This talk is about a minibinder of 78 residues and its target, the TF-B3 domain-containing protein from Saliceae.

The target sequence: MKEVTKTLITSDIERRLLLPENCLKNFPRGRETFLKIRDEDGIVWTFRCRIPPGKHSKPALYGEYWSIFVRKKGLKAGDIIVIVFNNVVAPAAGPGGDHFEIKVKKTSPETRN

The starting binder: NEEEEEEEEAKIYTVEELREIVRMLKEAIRAVMRLMKRFGGPIGEELAAILDALDNPLDYYEHVLLRAKKREAEEEQQ

The predicted pose of the binder on its target:
């Protein structure tokens, strides 16, 4: 999987970004880790990340920097985020690798919020 | 597919009913989070699992609500 797209809901804005299952296959489960993601302005963000144990669990990005990201980008419910997995043949780069990018697609004001 | 399921369920409940479902799920999550904050320690893993289990339907019904609101807005334009 090279790309994940999600239409943001209110809980993503207020508390955490919930991602589809199986999108972070190589990350540890059941404990907090950190995900480094580059935005469209080239700024690297470090988000707290937790993948609940069990099959079909969905990863969550959260913490202070997720909240700051939401405010800085002006994210609202209905907006779309795209997380790109810049697939590198050398997967041993580990969780701190810089292979993730995040893009924001703002929707019309009538559908926001 | 999941998108089609969300669109179909958005036709079953009114926007008001979906808001209530979402509100109640958020209240349950807040109660679990208060327990986790106040009584940390060994029950924290069990409470975290409950939180995860509530987050899945919350995510689903917030998306159903978003679709229902979009449909309602389209009907008002006609």
């Amino acid at each position: 999987m090279k790309e994940v797209t999600k239409t943001l809901i209110t809980s993503d804005i207020e508390r955490r970004l919930l991602l589809p299952e199986n999108c972070l296959k190589n990350f540890p489960r059941g404990r907090e880790t950190f995900l480094k993601i580059r935005d469209e302005d080239g700024i690297v963000w470090t988000f707290r990340c937790r993948i609940p144990p069990g099959k079909h669990s969905k990863p969550a990005l959260y913490g202070e920097y997720w909240s700051i990201f939401v405010r800085k980008k002006g994210l609202k419910a209905g907006d779309i985020i795209v997380i790109v997995f810049n697939n590198v043949v050398a997967p041993a780069a580990g969780p701190g690798g810089d292979h993730f990018e995040i893009k924001v697609k703002k929707t019309s004001p009538e559908t926001r919020n | 597919n999941e998108e089609e399921e969300e669109e179909e369920e958005a036709k079953i409940y009114t926007v008001e009913e979906l808001r209530e479902i979402v509100r109640m799920l958020k209240e349950a999550i807040r109660a679990v989070m208060r327990l986790m904050k106040r009584f940390g320690g060994p029950i924290g893993e069990e409470l975290a699992a409950i939180l995860d289990a509530l987050d899945n339907p919350l995510d689903y019904y917030e998306h159903v609500l978003l679709r229902a609101k979009k449909r309602e807005a389209e009907e008002e334009q006609q």

Every structure and every effect on binding here came out of a prediction model, so please take them as reasonable guesses, not as measurements.

The combined Lys26Glu, Ala48Gly and Glu62Arg substitution was predicted to reduce affinity for the target, by a large margin. In the parent sequence, Lys26 on the binder's helix 2 formed a salt bridge with the target's Glu14. On helix 3, Ala48 only grazed the target's Arg50, while Glu62 touched Ile9 and Ser11 and hydrogen-bonded to Ser11. The model could no longer place this mutant reliably, so the new contacts are unknown. Glutamate at 26 would have set like charges against each other, which may have contributed. The parent sequence stayed.

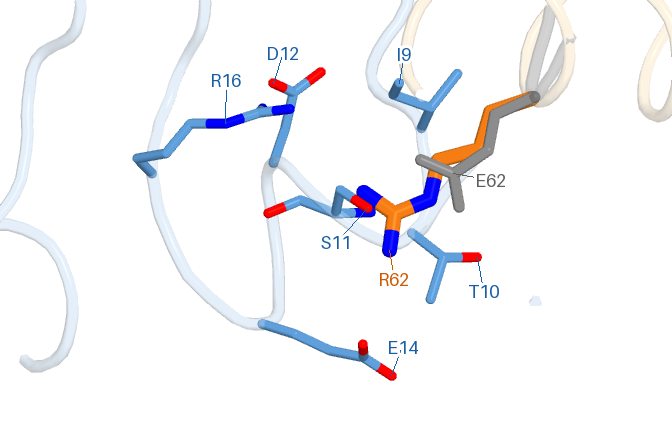
Glu62Arg laid onto the parent's pose, with the old side chain in gray, the new one in orange and target residues including Ile9, Ser11 and Glu14 in blue. In every panel, a dashed line is a polar contact in that particular model; the discussion ignores those that don't recur across predictions.

Lys26Gln, Asn56Ala and Asp59Met on the target: a probable impairment, and a large one. Asp59, on helix 3, had paired with the target's Lys6 and Lys58 and rested against Ile9 and Leu18, despite sitting near the like-charged Asp12. Asn56 had made only slight contact with Leu18 and Lys58. Again the modelled pose could not be trusted. Methionine carries no charge, so it could not have replaced Asp59's salt bridges, and glutamine could not have replaced the one from Lys26. We kept the parent sequence.

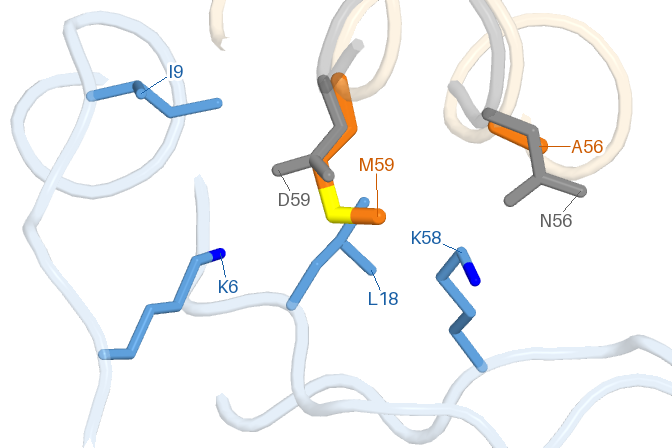
Asp59Met and Asn56Ala, drawn with the target's Lys6, Ile9, Leu18 and Lys58.

With Lys26Arg, Arg30Ala and Glu74Ala, the association of this binder with the target seemed to deteriorate in the predictions, plainly though not drastically. Arg26 lay against the target's Thr10, and the salt bridge with Glu14 was gone. Positions 30, on helix 2, and 74, on helix 3, made no lasting contact before or after. Losing the salt bridge may have hurt, even though arginine kept the positive charge. The parent sequence was unchanged.

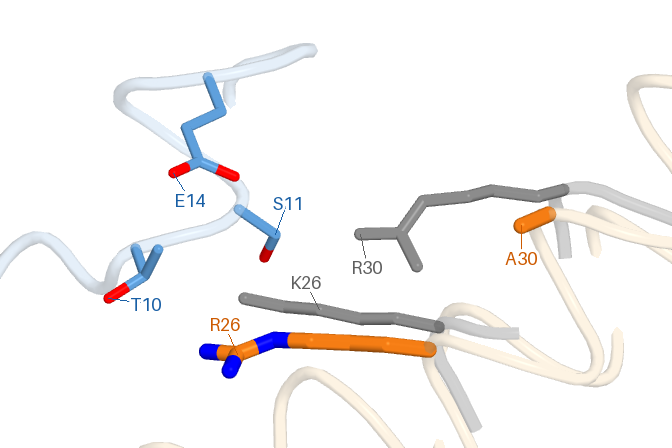
Lys26Arg and Arg30Ala, drawn with the target's Thr10, Ser11 and Glu14.

The next mutant combined four swaps on helix 3. The Ala48Gly, Asp52Glu, Asp55Gly and Glu62Arg substitution was predicted to reduce affinity for the target, again by a lot. Asp52 had held the target's Arg50 in a salt bridge and rested on Pro52; Asp55 had paired with Arg15 and Arg16. No reliable pose came back. Glycine has no side chain with which to pair with those arginines, a likely part of the loss, but four swaps together can't be untangled. The parent sequence stood.

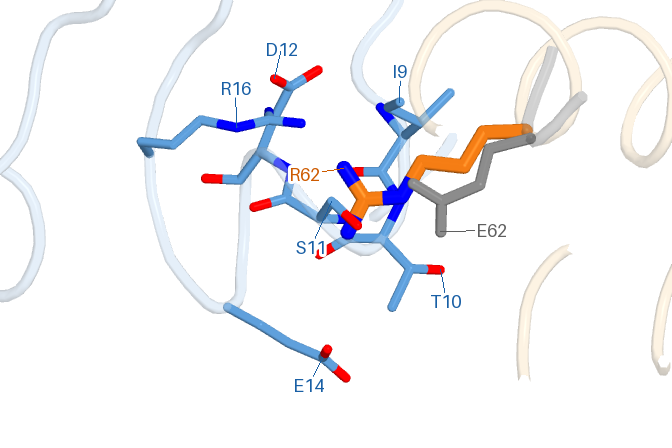
Glu62Arg laid onto the parent's pose, drawn with the target's Ile9, Thr10, Ser11, Asp12, Glu14 and Arg16.

Ile29Val, Ala48Glu and Lys70Arg on the target: a probable improvement. Glu48 formed a salt bridge with the target's Arg50, where alanine had only brushed it. Val29, on helix 2, still grazed Arg15, and position 70, on helix 3, touched nothing lasting. Elsewhere, Lys26 and Glu62 both gained hydrogen bonds to Thr10, while Glu62 gave up its packing against Ser11. An acid facing an arginine is a sensible explanation, though not an isolated one. This mutant became the parent sequence.

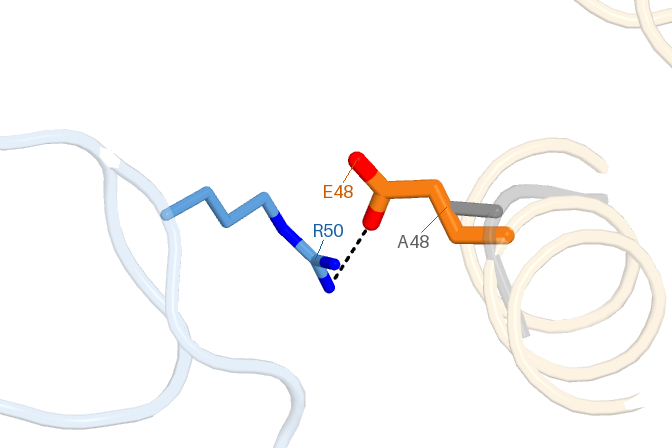
Ala48Glu, drawn with the target's Arg50.

With Leu51Asp, Asp52Gln and Asp55Gln, the predicted association of this binder with the target seemed to deteriorate badly. Leu51, on helix 3, had only skimmed the target's Arg15, but its two neighbors carried salt bridges: Asp52 to Arg50, and Asp55 to Arg15 and Arg16. The model lost its grip on the pose. Glutamine is about as polar as aspartate but uncharged, so those salt bridges could not have survived, and that probably mattered. The parent sequence carried on.

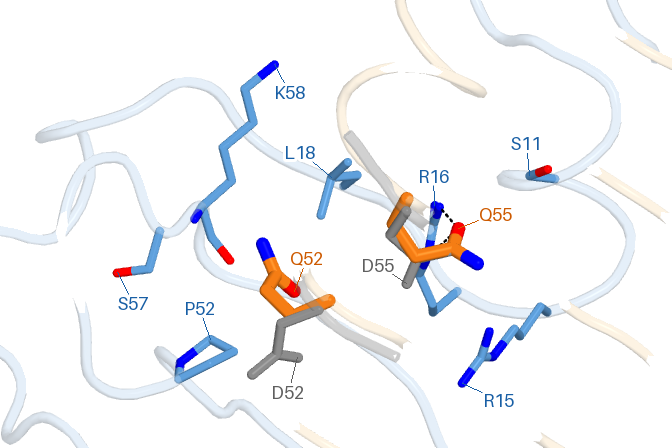
Asp55Gln and Asp52Gln, drawn with target residues including Arg15, Arg16, Pro52 and Lys58.

The Lys26Arg, Asp55Glu and Asp59Tyr substitution was predicted to reduce affinity for the target, and strongly. By now Lys26 both paired with the target's Glu14 and hydrogen-bonded to Thr10. Glu55 at least kept its negative charge opposite Arg15 and Arg16. Tyr59 kept none opposite Lys6 and Lys58, and I'd suspect that swap first, but with no dependable pose it remains a suspicion. The parent sequence was retained.

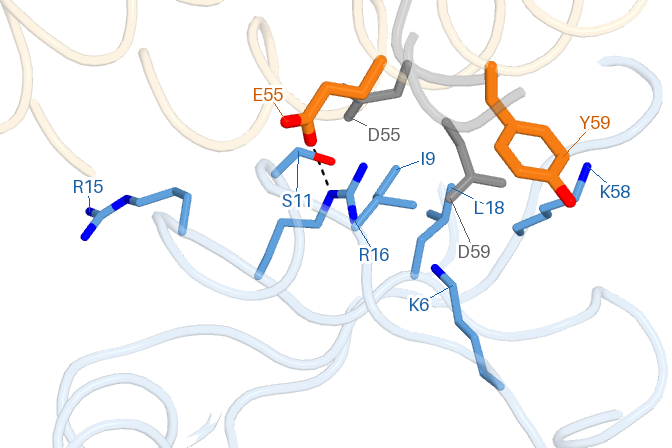
Asp59Tyr and Asp55Glu, drawn with target residues including Lys6, Arg15, Arg16 and Lys58.

Glu45Pro and Asn56Leu on the target: a probable improvement. Both positions are on helix 3. Pro45, like the glutamate before it, made no lasting contact. Leu56 rested against the target's Lys58, just as Asn56 had in this parent. So the listed contacts hardly moved, and they don't explain the gain. This mutant became the new parent sequence all the same.

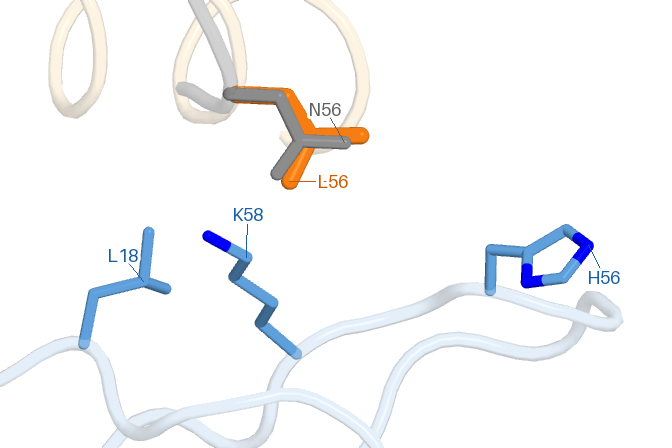
Asn56Leu, drawn with the target's Leu18, His56 and Lys58.

With Glu2Ile and Leu66Ser, the association of this binder with the target seemed to deteriorate, with a large predicted loss. Position 2, on helix 1, had no steady partner in either version. Leu66, on helix 3, had just reached the target's Thr7, and the smaller, more polar serine lost that touch. Nearby, His63 also lost its hydrogen bond to the backbone of Thr7. That may be part of the story, but these contacts look too modest to account for so large a drop. The parent sequence remained.

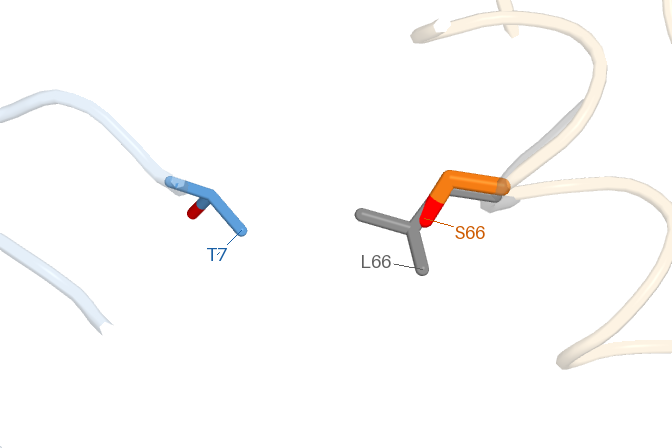
Leu66Ser, drawn with the target's Thr7.

The Leu51Trp, Asp52Val and Asp59Met substitution was predicted to reduce affinity for the target, heavily. Asp52 had been paired with the target's Arg50, and Asp59 with Lys6 and Lys58. Valine and methionine are both uncharged, so all of those salt bridges had to go, which probably weighed on the result. What Trp51 did near Arg15 can't be said, because the pose was unreliable. We went on with the same parent sequence.

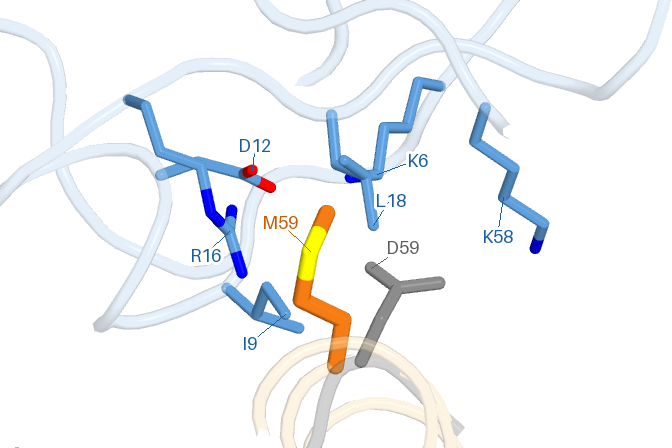
Asp59Met laid onto the parent's pose, drawn with target residues including Lys6, Ile9, Leu18 and Lys58.

Ile12Lys, Ile43Phe and Arg67Tyr on the target: a probable improvement. Lys12, on helix 1, and Phe43, in a loop, touched nothing lasting, and neither had the isoleucines. Tyr67, on helix 3, just met the target's Thr7, where arginine had found no steady contact. Next door, Leu66 now rested on Gly78. These are small gains, perhaps helpful, and they don't reveal which swap mattered. This mutant was carried forward as the parent sequence.

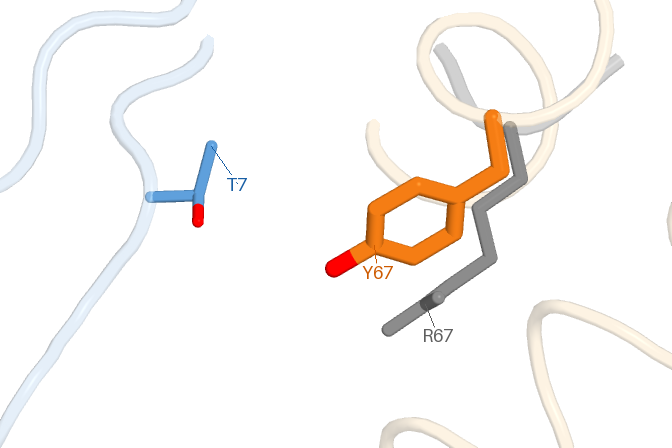
Arg67Tyr, drawn with the target's Thr7.

With Asn1Ser and Val64Ala, the association of this binder with the target seemed to hold, at least by prediction. Residue 1 sits in a loop and residue 64 on helix 3, and neither touched the target before or after. Glu62 regained its contact with the target's Ser11, with no visible benefit. Swaps away from the interface may simply have had little to change. The parent sequence was kept.

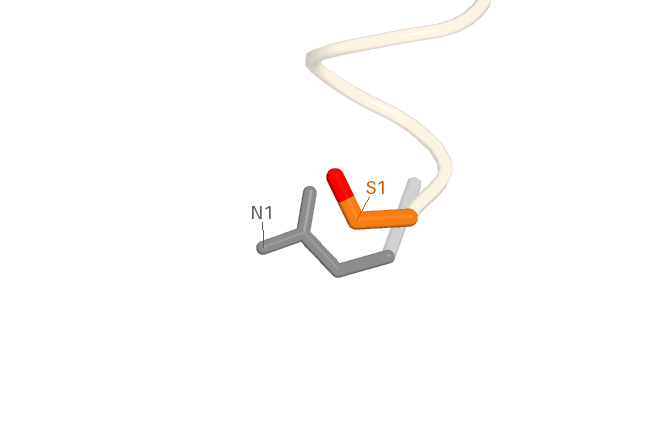
Asn1Ser, where no target residue lies close enough to be drawn.

The Glu48Asp, Asp55Glu, Asp59Ala and Arg70Glu substitution was predicted to reduce affinity for the target, by a wide margin. In this parent, Arg70 hydrogen-bonded to the backbone of the target's Gly78, and Glu48 paired with Arg50. The first two swaps preserved negative charge; Asp59Ala removed it opposite Lys6 and Lys58, and Arg70Glu reversed a positive one. Either of those might have done the damage, but no trustworthy pose exists to show it. The parent sequence held its place.

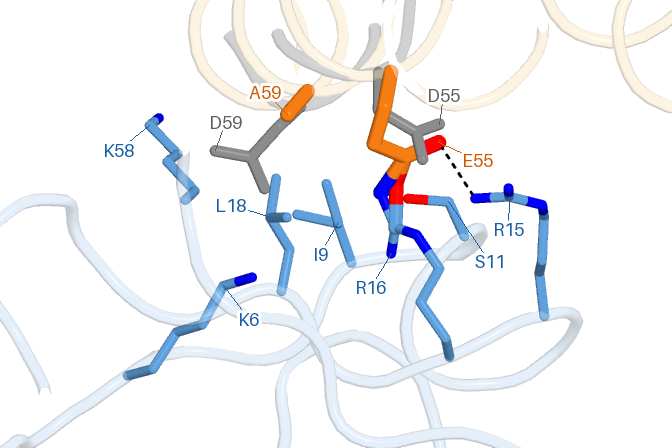
Asp59Ala and Asp55Glu, drawn with target residues including Lys6, Arg15, Arg16 and Lys58.

Glu2Lys, Asp55Gln and Glu62Leu on the target: a probable impairment, again large. Glu2 had by now found a salt bridge with the target's Lys58, so lysine there would place like charges together. Asp55 lost the charge it used with Arg15 and Arg16. Leucine at 62 could not make the hydrogen bonds that Glu62's side chain had made to Thr10 and Ser11. Each loss is a plausible contributor, but the model gave no firm pose. The parent sequence was untouched.

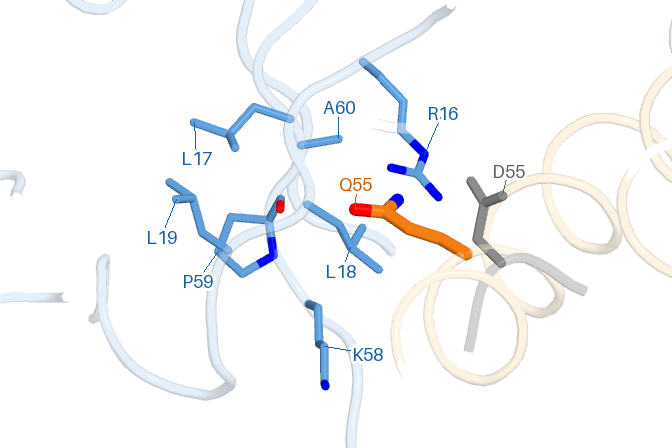
Asp55Gln laid onto the parent's pose, drawn with target residues including Arg16, Leu18 and Lys58.

With Thr14Ser, Glu48Arg and Tyr60Phe, the association of this binder with the target seemed to hold in the predictions. That is a surprise. Arg48 still lay against the target's Arg50, but the salt bridge had become a meeting of like charges. Positions 14, in a loop, and 60, on helix 3, touched nothing. The contacts don't explain the wash; perhaps the salt bridge at 48 was worth less than it looked, or another swap compensated. The parent sequence stayed as it was.

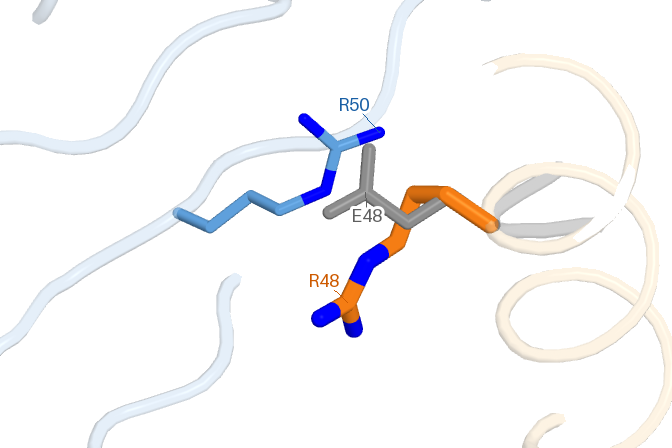
Glu48Arg, drawn with the target's Arg50.

The Ala28Lys, Met33Glu, Tyr61Trp and Glu74Ala substitution was predicted to enhance affinity for the target. Met33, on helix 2, had rested on the target's Arg15; Glu33 formed a salt bridge with it instead. The other three positions, 28 on helix 2 and 61 and 74 on helix 3, had no lasting contact in either version. Lys26 and Glu62 each lost a hydrogen bond to Thr10. The opposite charge at 33 probably helped, though it was never tested alone. This mutant became the parent sequence.

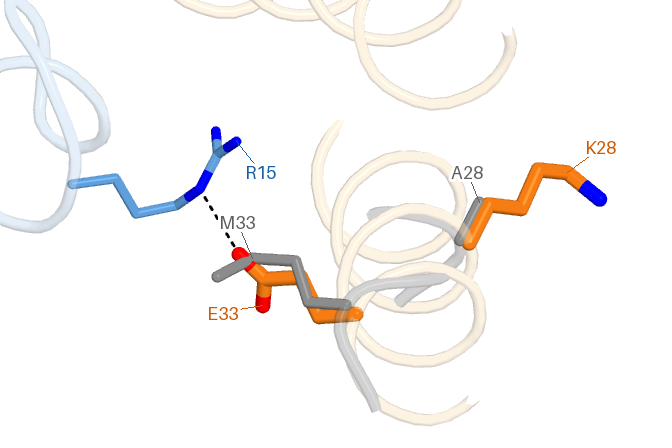
Met33Glu and Ala28Lys, drawn with the target's Arg15.

Asp55Tyr, Leu56Phe and His63Gln on the target: a probable impairment, and a severe one. This time the new contacts were visible. Tyr55 lay against the target's Arg15 and Arg16 without a salt bridge. Phe56 touched Glu21, His56 and Lys58, more than Leu56 had. Gln63 kept Ile9 but lost the hydrogen bond to the backbone of Thr7, and Glu62 lost its bond to the backbone of Thr10. Extra aromatic contact apparently did not make up for the lost charge pairing and hydrogen bonds. The parent sequence survived.

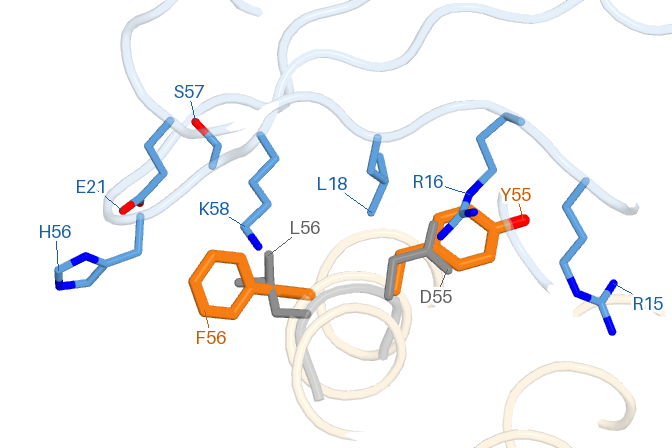
Asp55Tyr and Leu56Phe, drawn with target residues including Arg15, Arg16, Glu21, His56 and Lys58.

With Glu48Asp, Asp55Glu and Tyr67Trp, the association of this binder with the target seemed, by prediction, to deteriorate, plainly but not hugely. Glu55 kept both salt bridges, to the target's Arg15 and Arg16. Asp48, with its shorter side chain, only grazed Arg50, and Trp67 lost the light touch on Thr7. The shorter acid may have fallen short of its partner, although the earlier arginine result at 48 warns against leaning on that contact too heavily. The parent sequence was not replaced.

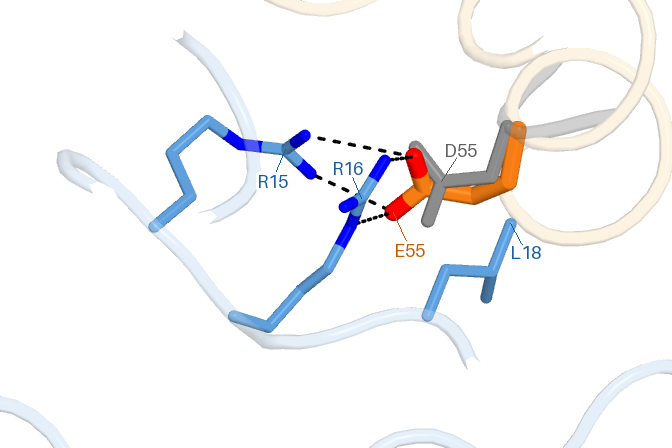
Asp55Glu, drawn with the target's Arg15, Arg16 and Leu18.

The overall best was therefore the mutant that brought in Glu33, with everything inherited before it. It was predicted to be far better than the starting binder.

The final binder: NEEEEEEEEAKKYTVEELREIVRMLKEKVRAVERLMKRFGGPFGPELEAILDALDLPLDYWEHVLLYAKRREAAEEQQ

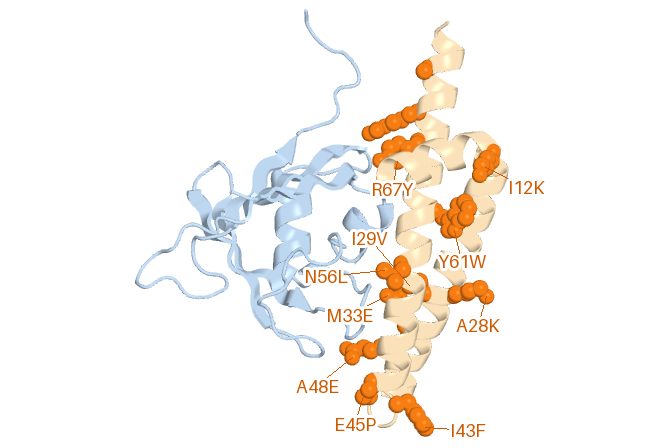
The whole final complex, with the target in pale blue, the binder in pale orange and the side chains that differ from the start as orange spheres.

So what does this target want? Mostly, the predictions favor negative charge. The target offers Lys6, Arg15, Arg16, Arg50 and Lys58, and the best binder answers with acids on all three helices: Glu2 to Lys58, Glu33 to Arg15, Glu48 and Asp52 to Arg50, Asp55 to Arg15 and Arg16, and Asp59 to Lys6 and Lys58.

Helix 3 carries most of this. Every mutant that changed Asp52, Asp55 or Asp59 was predicted to be worse, so I would leave those aspartates alone. Even glutamate at 52 or 55 appeared only in losing combinations, though always with other swaps. Position 48 is less settled: glutamate arrived with a gain, arginine came out even, and aspartate appeared only in losses.

Between the charges, the interface wants hydrogen bonding and modest packing. Glu62 reaches Thr10 and Ser11, His63 reaches the backbone of Thr7, and Arg70 the backbone of Gly78; swaps away from these side chains in the improved designs came only with losses. Leu56 against Lys58 and Leu66 against Gly78 supply the packing, and phenylalanine at 56 or serine at 66 came with large predicted losses.

Lys26 is a puzzle. Every mutant that changed it did worse, yet it has no listed contact in the final interface, so its value is uncertain.

What to avoid, then, is uncharged or positive side chains facing the basic patch, with position 48 as the open question, and trading a salt bridge for aromatic bulk. Since nearly every verdict covers several swaps at once, the natural next step would be to test them singly.